A phenylalanine, large and aromatic, sits just ahead of an alanine and a cysteine in a short helical stretch of VP5, a protein from the Microviridae. VP5 is the target here, and the binder is a nanobody of 122 residues.

The target, possibly one domain of the whole protein: MILNIYAIRDTKSGYMNPTFELNDAVAMRNFQYACQQTDSMLFACASDFELYQIGWYNTETGSIEDGIPHRFLCSGTDAVMAELNKKE

The starting nanobody: QVQLVESGGGLVQAGGSLRLSCAASGLTLSSRLSGWFRQAPGKEREFVAAIAINGGPLYADSVKGRFTISRDNSKNTQYLQMNSLKPEDTAVYYCAAVALGGRGGGRLFDYWGQGTQVTVSS

Structure prediction before any mutation:
């Protein structure tokens, strides 16, 4: 099977440790949750963080392929704004 | 004991300007996300603007370009400069701040002021 490789880019320091996820929906959900933890750097400085797909991983062969250019999915600002726009 | 005290509301003609202030005590605004919500009669409370710890502003689409949020850390006070006001901006405006260690996926803001009325006449 092919998994997508995702990484959060900190615009101040570079890419954080990657994760391997089935699809964009899973990666975006996990990123949004992390950006909504109010004691985290991802929340405090949300505009510094961006979610990218950076490659693919073949679980049958162990092969990793680089996805250049990296594909932007969303920003930390987008994730925080989604939470701020929720109705009570 | 936490207090958020809004001021600067009032009656203004359409196209006019107001500046809201929110003075905080019992918490430090620069250590958390803080901002403004508003509630018009018969409507749910809605997000207006917020300012992050790093000073980065966030705005609702309906106010972007007209409103400016800022914070004076030495006075522990945040401000909302409201320009080009419209009758649909009429609402009670609430200052709000996030509690540290708040919940993911729920309401972020635990501290609220009592509100200040803004009325924009046509």
């Amino acid at each position: 099977m092919i998994l997508n490789i995702y990484a959060i880019r900190d615009t101040k320091s570079g890419y954080m440790n990657p994760t391997f996820e089935l699809n964009d929906a899973v990666a975006m959900r996990n990123f949004q949750y992390a950006c909504q933890q109010t004691d985290s750097m991802l929340f405090a400085c949300a505009s510094d963080f961006e979610l990218y797909q950076i490659g693919w991983y073949n679980t049958e062969t162990g092969s990793i392929e680089d996805g250049i250019p990296h594909r932007f999915l969303c920003s930390g600002t987008d994730a925080v704004m989604a939470e701020l726009n929720k109705k009570e | 004991q936490v207090q958020l005290v809004e001021s600067g509301g009032g009656l203004v003609q359409a196209g006019g300007s107001l500046r809201l202030s929110c003075a905080a005590s019992g918490l430090t605004l620069s250590s958390r996300l803080s901002g403004w919500f508003r509630q018009a009669p018969g409507k749910e409370r809605e997000f207006v603007a917020a300012i992050a710890i790093n000073g980065g502003p966030l705005y609702a689409d309906s106010v972007k370009g007209r409103f400016t949020i800022s914070r004076d850390n030495s006075k522990n006070t945040q401000y909302l400069q409201m320009n080009s006001l419209k009758p649909e901006d009429t609402a009670v405006y609430y200052c709000a701040a996030v509690a540290l260690g708040g919940r993911g996926g729920g309401r972020l803001f635990d501290y609220w002021g009592q509100g200040t009325q803004v009325t924009v006449s046509s």

Every structure and effect here is computational: a prediction, not an assay, decides each answer. Each mutant is compared with the parent sequence, meaning the best design up to that point. Changes are always in the nanobody, which is numbered sequentially rather than by an antibody scheme.

True or false: compared with the parent sequence, G104R+R107A changes predicted binding to the target very little. True. Together these changes move a positive charge three places along the nanobody's CDR3 loop. Neither the starting design nor the mutant can be placed on VP5 with confidence, so there are no reliable contacts to compare, and the parent sequence stays.

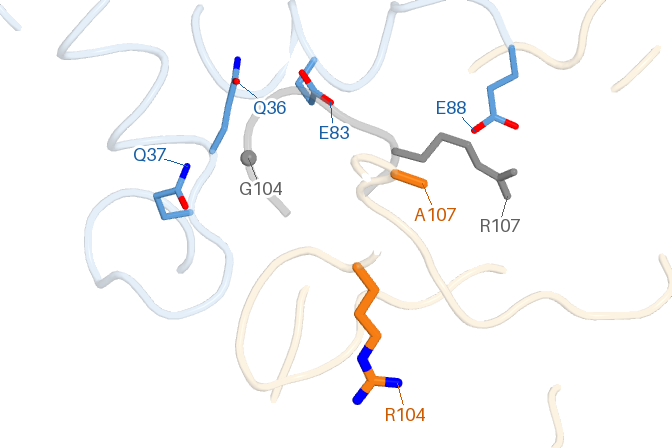
G104R+R107A near target Q36, Q37, E83 and E88, with old side chains in gray, new ones in orange and target residues in blue. The close-ups each come from a single predicted structure, whose polar contacts are dashed; the text follows the consensus of the predictions, so the two can differ.

Is the V98T mutant predicted to be better, worse or tied? Tied. Threonine keeps the branched shape of this CDR3 valine but trades a methyl group for a hydroxyl. The binding geometry remains uncertain, and the change is dropped.

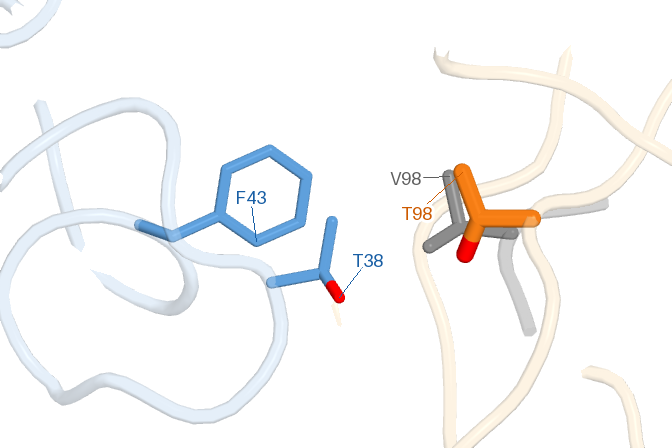
V98T, with target T38 and F43.

Is G104R on its own predicted to be deleterious to binding? No, it is neutral. With the nanobody's R107 still present, this change adds a positive charge to CDR3 instead of moving one. No dependable complex emerges, and the glycine stays.

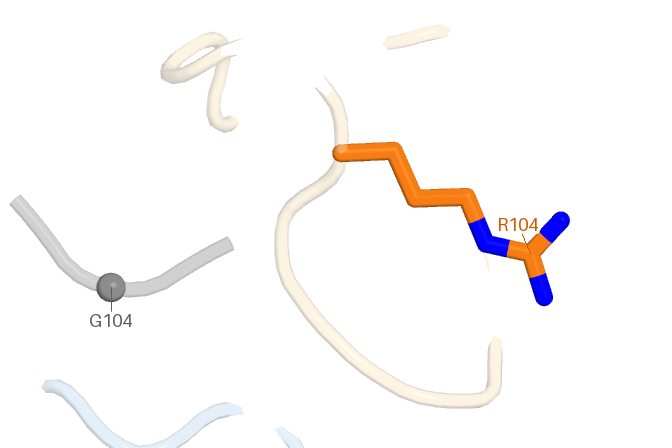
G104R, with the old binder laid onto the new pose and no target residue near enough to draw.

True or false: R107S makes little difference to modelled binding. True. A small polar side chain replaces a long cationic one in CDR3, and the nanobody still has no settled place on VP5. The arginine is retained.

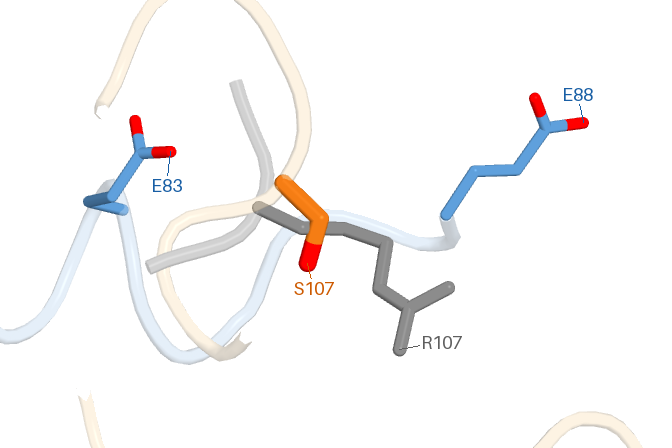
R107S, with target E83 and E88.

Better, worse or a tie: how is N54I predicted to fare? A tie. This CDR2 change gives up a hydrogen-bonding amide for a branched hydrocarbon. With both complexes uncertain, the tie says little about what the position would need in a formed interface. The asparagine stays.

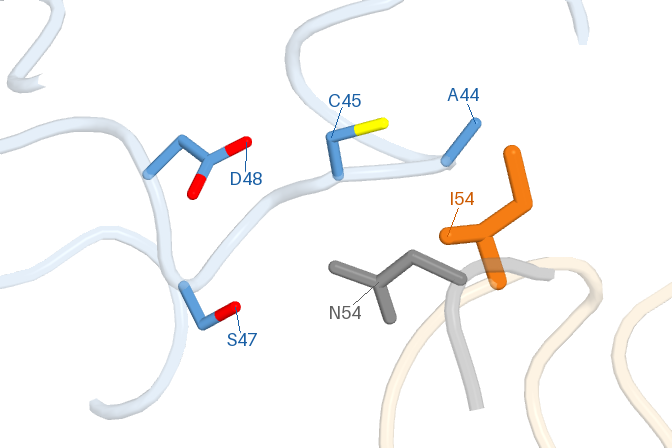
N54I, with target A44, C45, S47 and D48.

Does G101R harm predicted binding? No, it is neutral. Arginine brings bulk and charge to a flexible point in CDR3, but the docking is no more certain than before, and the change is set aside.

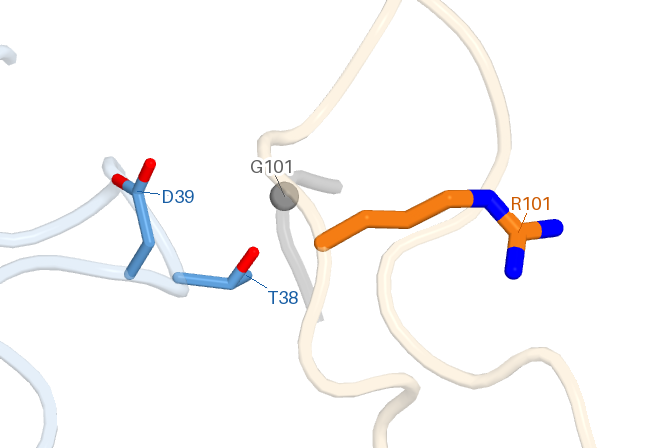
G101R, with target T38 and D39.

True or false: G105R leaves expected binding much as it is. True. The nanobody again lacks a reliable position and the parent sequence stands. An extra arginine in this glycine-rich part of CDR3 seems insufficient to anchor it.

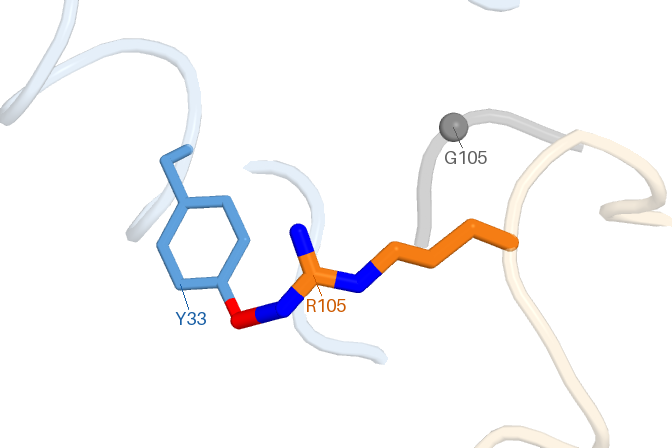
G105R near target Y33, with the old binder laid onto the new pose.

Which tag fits the prediction for A99M: better, worse or tie? Tie. Methionine offers a longer, pliable nonpolar side chain early in CDR3, yet no trustworthy interface forms. It is not carried forward.

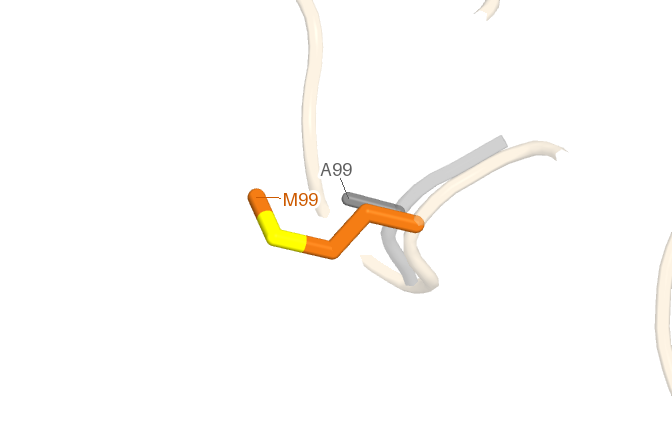
A99M, with no target residue close enough to draw.

Is A52L predicted to be deleterious to binding? No; it is advantageous, and by a large margin. The nanobody now docks convincingly, with the new CDR2 leucine resting against target A46 and S47 in the short helix. Those side chains are small, so a plausible reading is that leucine reaches and covers a surface that alanine is too short to meet. A52L becomes the parent sequence.

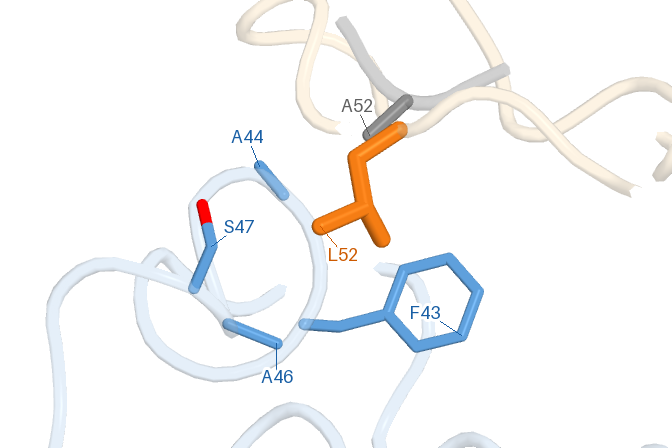
A52L, with target F43, A44, A46 and S47.

True or false: R103E+R107Y changes predicted binding very little. False; it deteriorates. In CDR3, position 103 has no lasting contact with VP5 as either residue, and position 107 only grazes target E88 as either. The nanobody's L108, however, loses its contact with target E83. Removing two positive charges and adding a negative one may suit this acidic stretch poorly, but neither change can be blamed alone. Both are discarded.

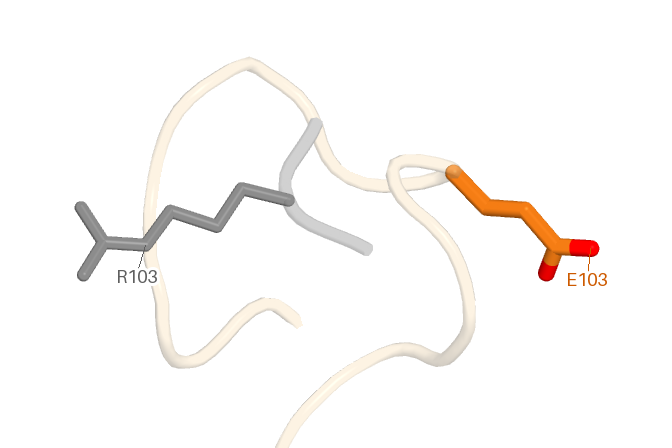
R103E, with the old binder laid onto the new pose and no target residue within drawing range.

Does F109K come out better, worse or tied in the prediction? Worse, by a wide margin. In the parent sequence this CDR3 phenylalanine lies against target L84, on a second helix near the end of the chain. With lysine, the complex can no longer be modelled with confidence. The likely cause is that a flexible, charged side chain cannot replace an aromatic ring in a hydrophobic contact. F109 stays.

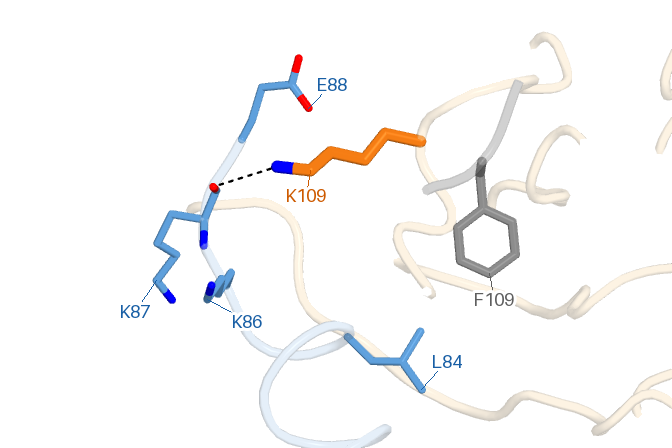
F109K, with target L84, K86, K87 and E88.

Is G102T deleterious to modelled binding? Yes. Glycine and threonine alike only brush target T38, in a loop before the short helix. The neighbouring CDR3 residue, G101, even gains a backbone hydrogen bond to T38, so the contacts do not account for the decline. The change is rejected.

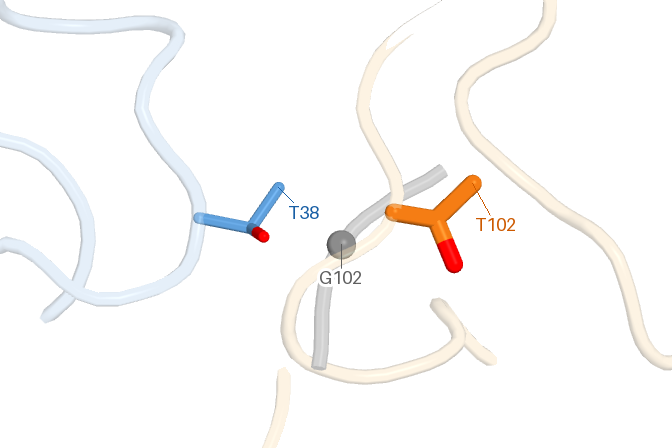
G102T, with target T38.

True or false: G102R has little effect on predicted binding. False; it deteriorates. Where glycine hardly meets target T38, arginine presses against it and hydrogen-bonds to it through the backbone, while the nanobody's L58 gains contact with target L84. More contacts evidently need not mean a better design. Since two very different side chains both lose here, the loop may need glycine's backbone freedom, and G102 is kept.

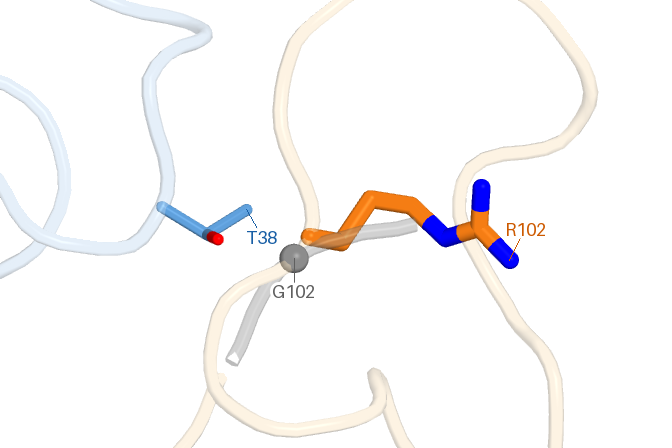
G102R, with target T38.

Tag I53Q+L100P as predicted to be better, worse or a tie. Better. Glutamine in CDR2 does what isoleucine did, lying against target A44 and forming a main-chain hydrogen bond with it. Position 100 in CDR3 makes no consistent contact before or after. Elsewhere in the nanobody, L58 gains contact with target L84 and L108 loses contact with target E83.

Proline might steady the loop, and glutamine might suit a partly exposed spot, but the contacts offer no clear explanation and neither change is tested alone. Both enter the parent sequence.

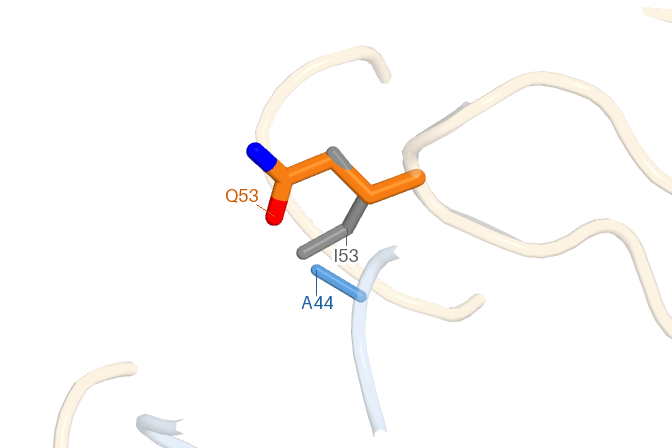
I53Q, with target A44.

Is A99D expected to be deleterious to binding? No; it is advantageous. The alanine has no persistent contact with VP5, whereas the aspartate lightly touches target T38, and the nanobody's G101 gains a backbone hydrogen bond to that same residue. Aspartate may help shape CDR3 against the target loop, though the same bond appears with G102T and cannot by itself guarantee a gain. The earlier tie for A99M comes from an undocked parent sequence, so it is not a direct comparison. A99D is carried forward.

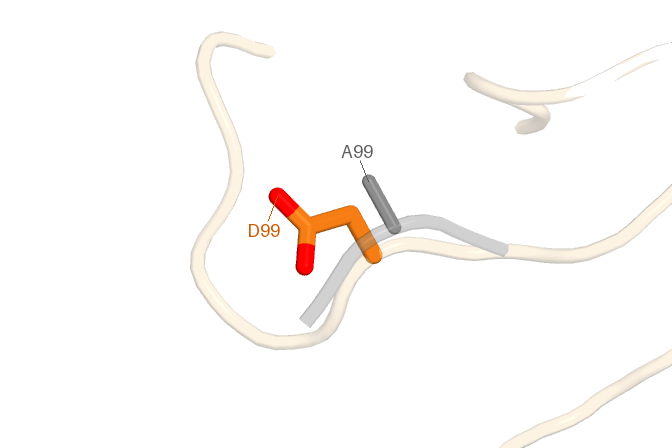
A99D, with no target residue near enough to be shown.

True or false: S34T changes computed binding very little. True. Neither serine nor the slightly larger threonine keeps up a contact with VP5 from this CDR1 position. The nanobody's P100 comes to rest against target D39, without evident benefit, and the parent sequence is unchanged.

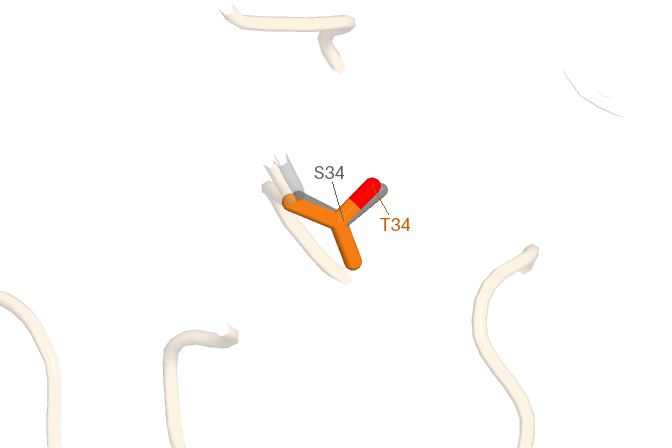
S34T, with no target residue close enough to draw.

Is L29F predicted to be better, worse or tied? Tied. This CDR1 position stays clear of the interface as either residue, which probably explains why one hydrophobic side chain serves as well as the other. The nanobody's L52 picks up contact with target V80, but the change is not kept.

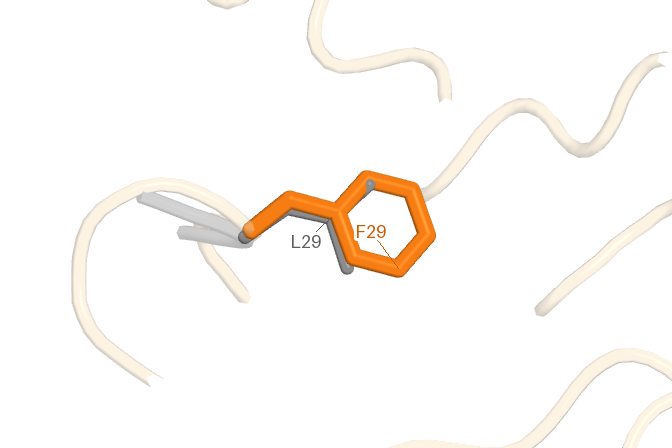
L29F, with no target residue within drawing range.

Is L52D deleterious to predicted binding? Yes, severely. The leucine's contact with target A46 and S47 goes, and with it any reliable placement of the nanobody. Aspartate branches much as leucine does, but its charge is costly to bury. Taken with the undocked alanine version, this suggests that position 52 needs both reach and nonpolar character. Leucine remains.

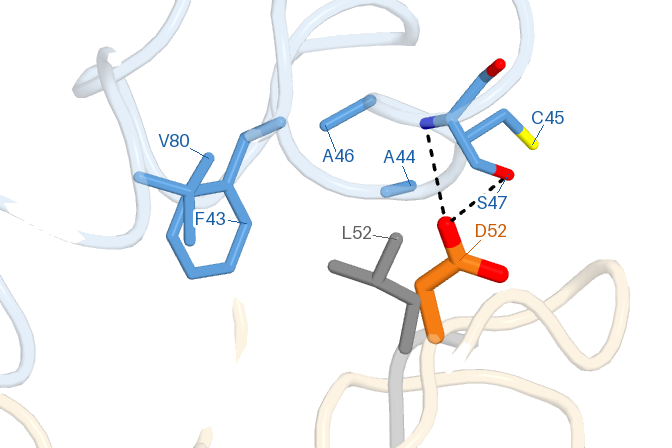
L52D, with target F43, A44, C45, A46, S47 and V80.

True or false: G56S makes little difference to predicted binding. True. The CDR2 glycine only skims target S47, while serine forms a hydrogen bond to it. The nanobody's R103 also gains a salt bridge with target E83, but its N54 loses a hydrogen bond to target D48. These polar gains and losses may roughly cancel, and the parent sequence stays.

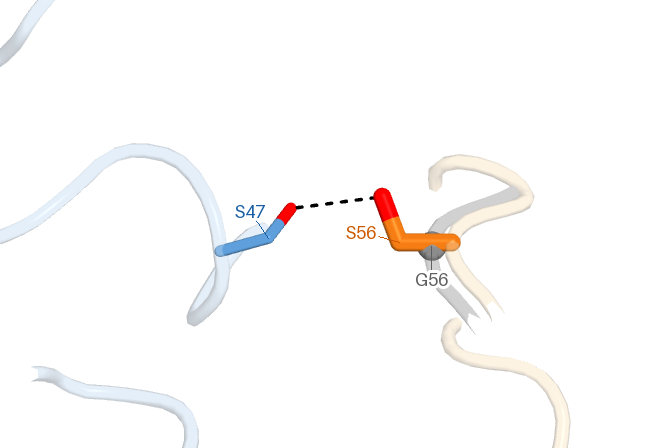
G56S, with target S47.

The best design overall is A52L+I53Q+A99D+L100P, which has a confidently modelled interface and is predicted to bind far better than the start.

Its sequence: QVQLVESGGGLVQAGGSLRLSCAASGLTLSSRLSGWFRQAPGKEREFVAAILQNGGPLYADSVKGRFTISRDNSKNTQYLQMNSLKPEDTAVYYCAAVDPGGRGGGRLFDYWGQGTQVTVSS

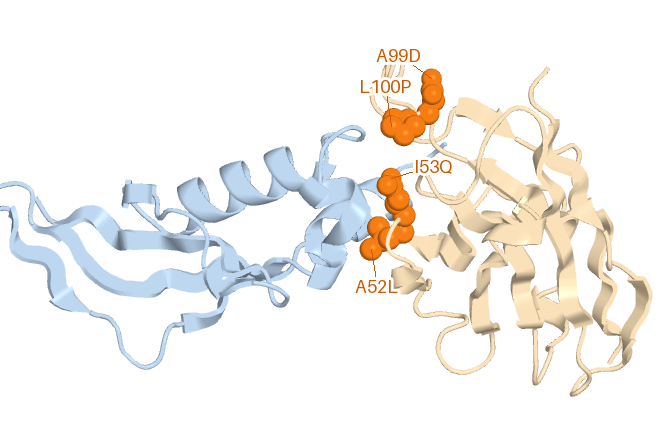
The whole final complex, with the target in pale blue, the binder in pale orange and side chains that differ from the start as orange spheres.

What, then, does VP5 want from a binder? The predictions favor hydrophobic cover on two helices. The strongest evidence is for a leucine-sized nonpolar side chain at nanobody position 52, against target A46 and S47, and for phenylalanine at 109, against target L84. In the final model, the nanobody's L33, V98 and L108 gather around target F43. Its L58 lies along target T77, V80, M81 and L84, and its F47, A50 and L108 also meet L84.

Polar contacts border this core. The nanobody's Q53 and N54 form main-chain hydrogen bonds with target A44, N54 also bonds to target S47 and D48, and the G101 backbone bonds to target T38. At the target's tail, framework E44 forms a salt bridge with K87, while framework F37 and W112 lie against E88. These supporting roles are read from the model rather than established by individual changes.

In the nanobody's loops, the predictions favor aspartate at 99, glycine at 102, and Q53 and P100 as a pair. They argue against aspartate at 52, lysine at 109, threonine or arginine at 102, and the combination R103E+R107Y. They also give little reason to pursue an extra peripheral contact for its own sake, since such contacts appear in mutants that improve, tie and decline.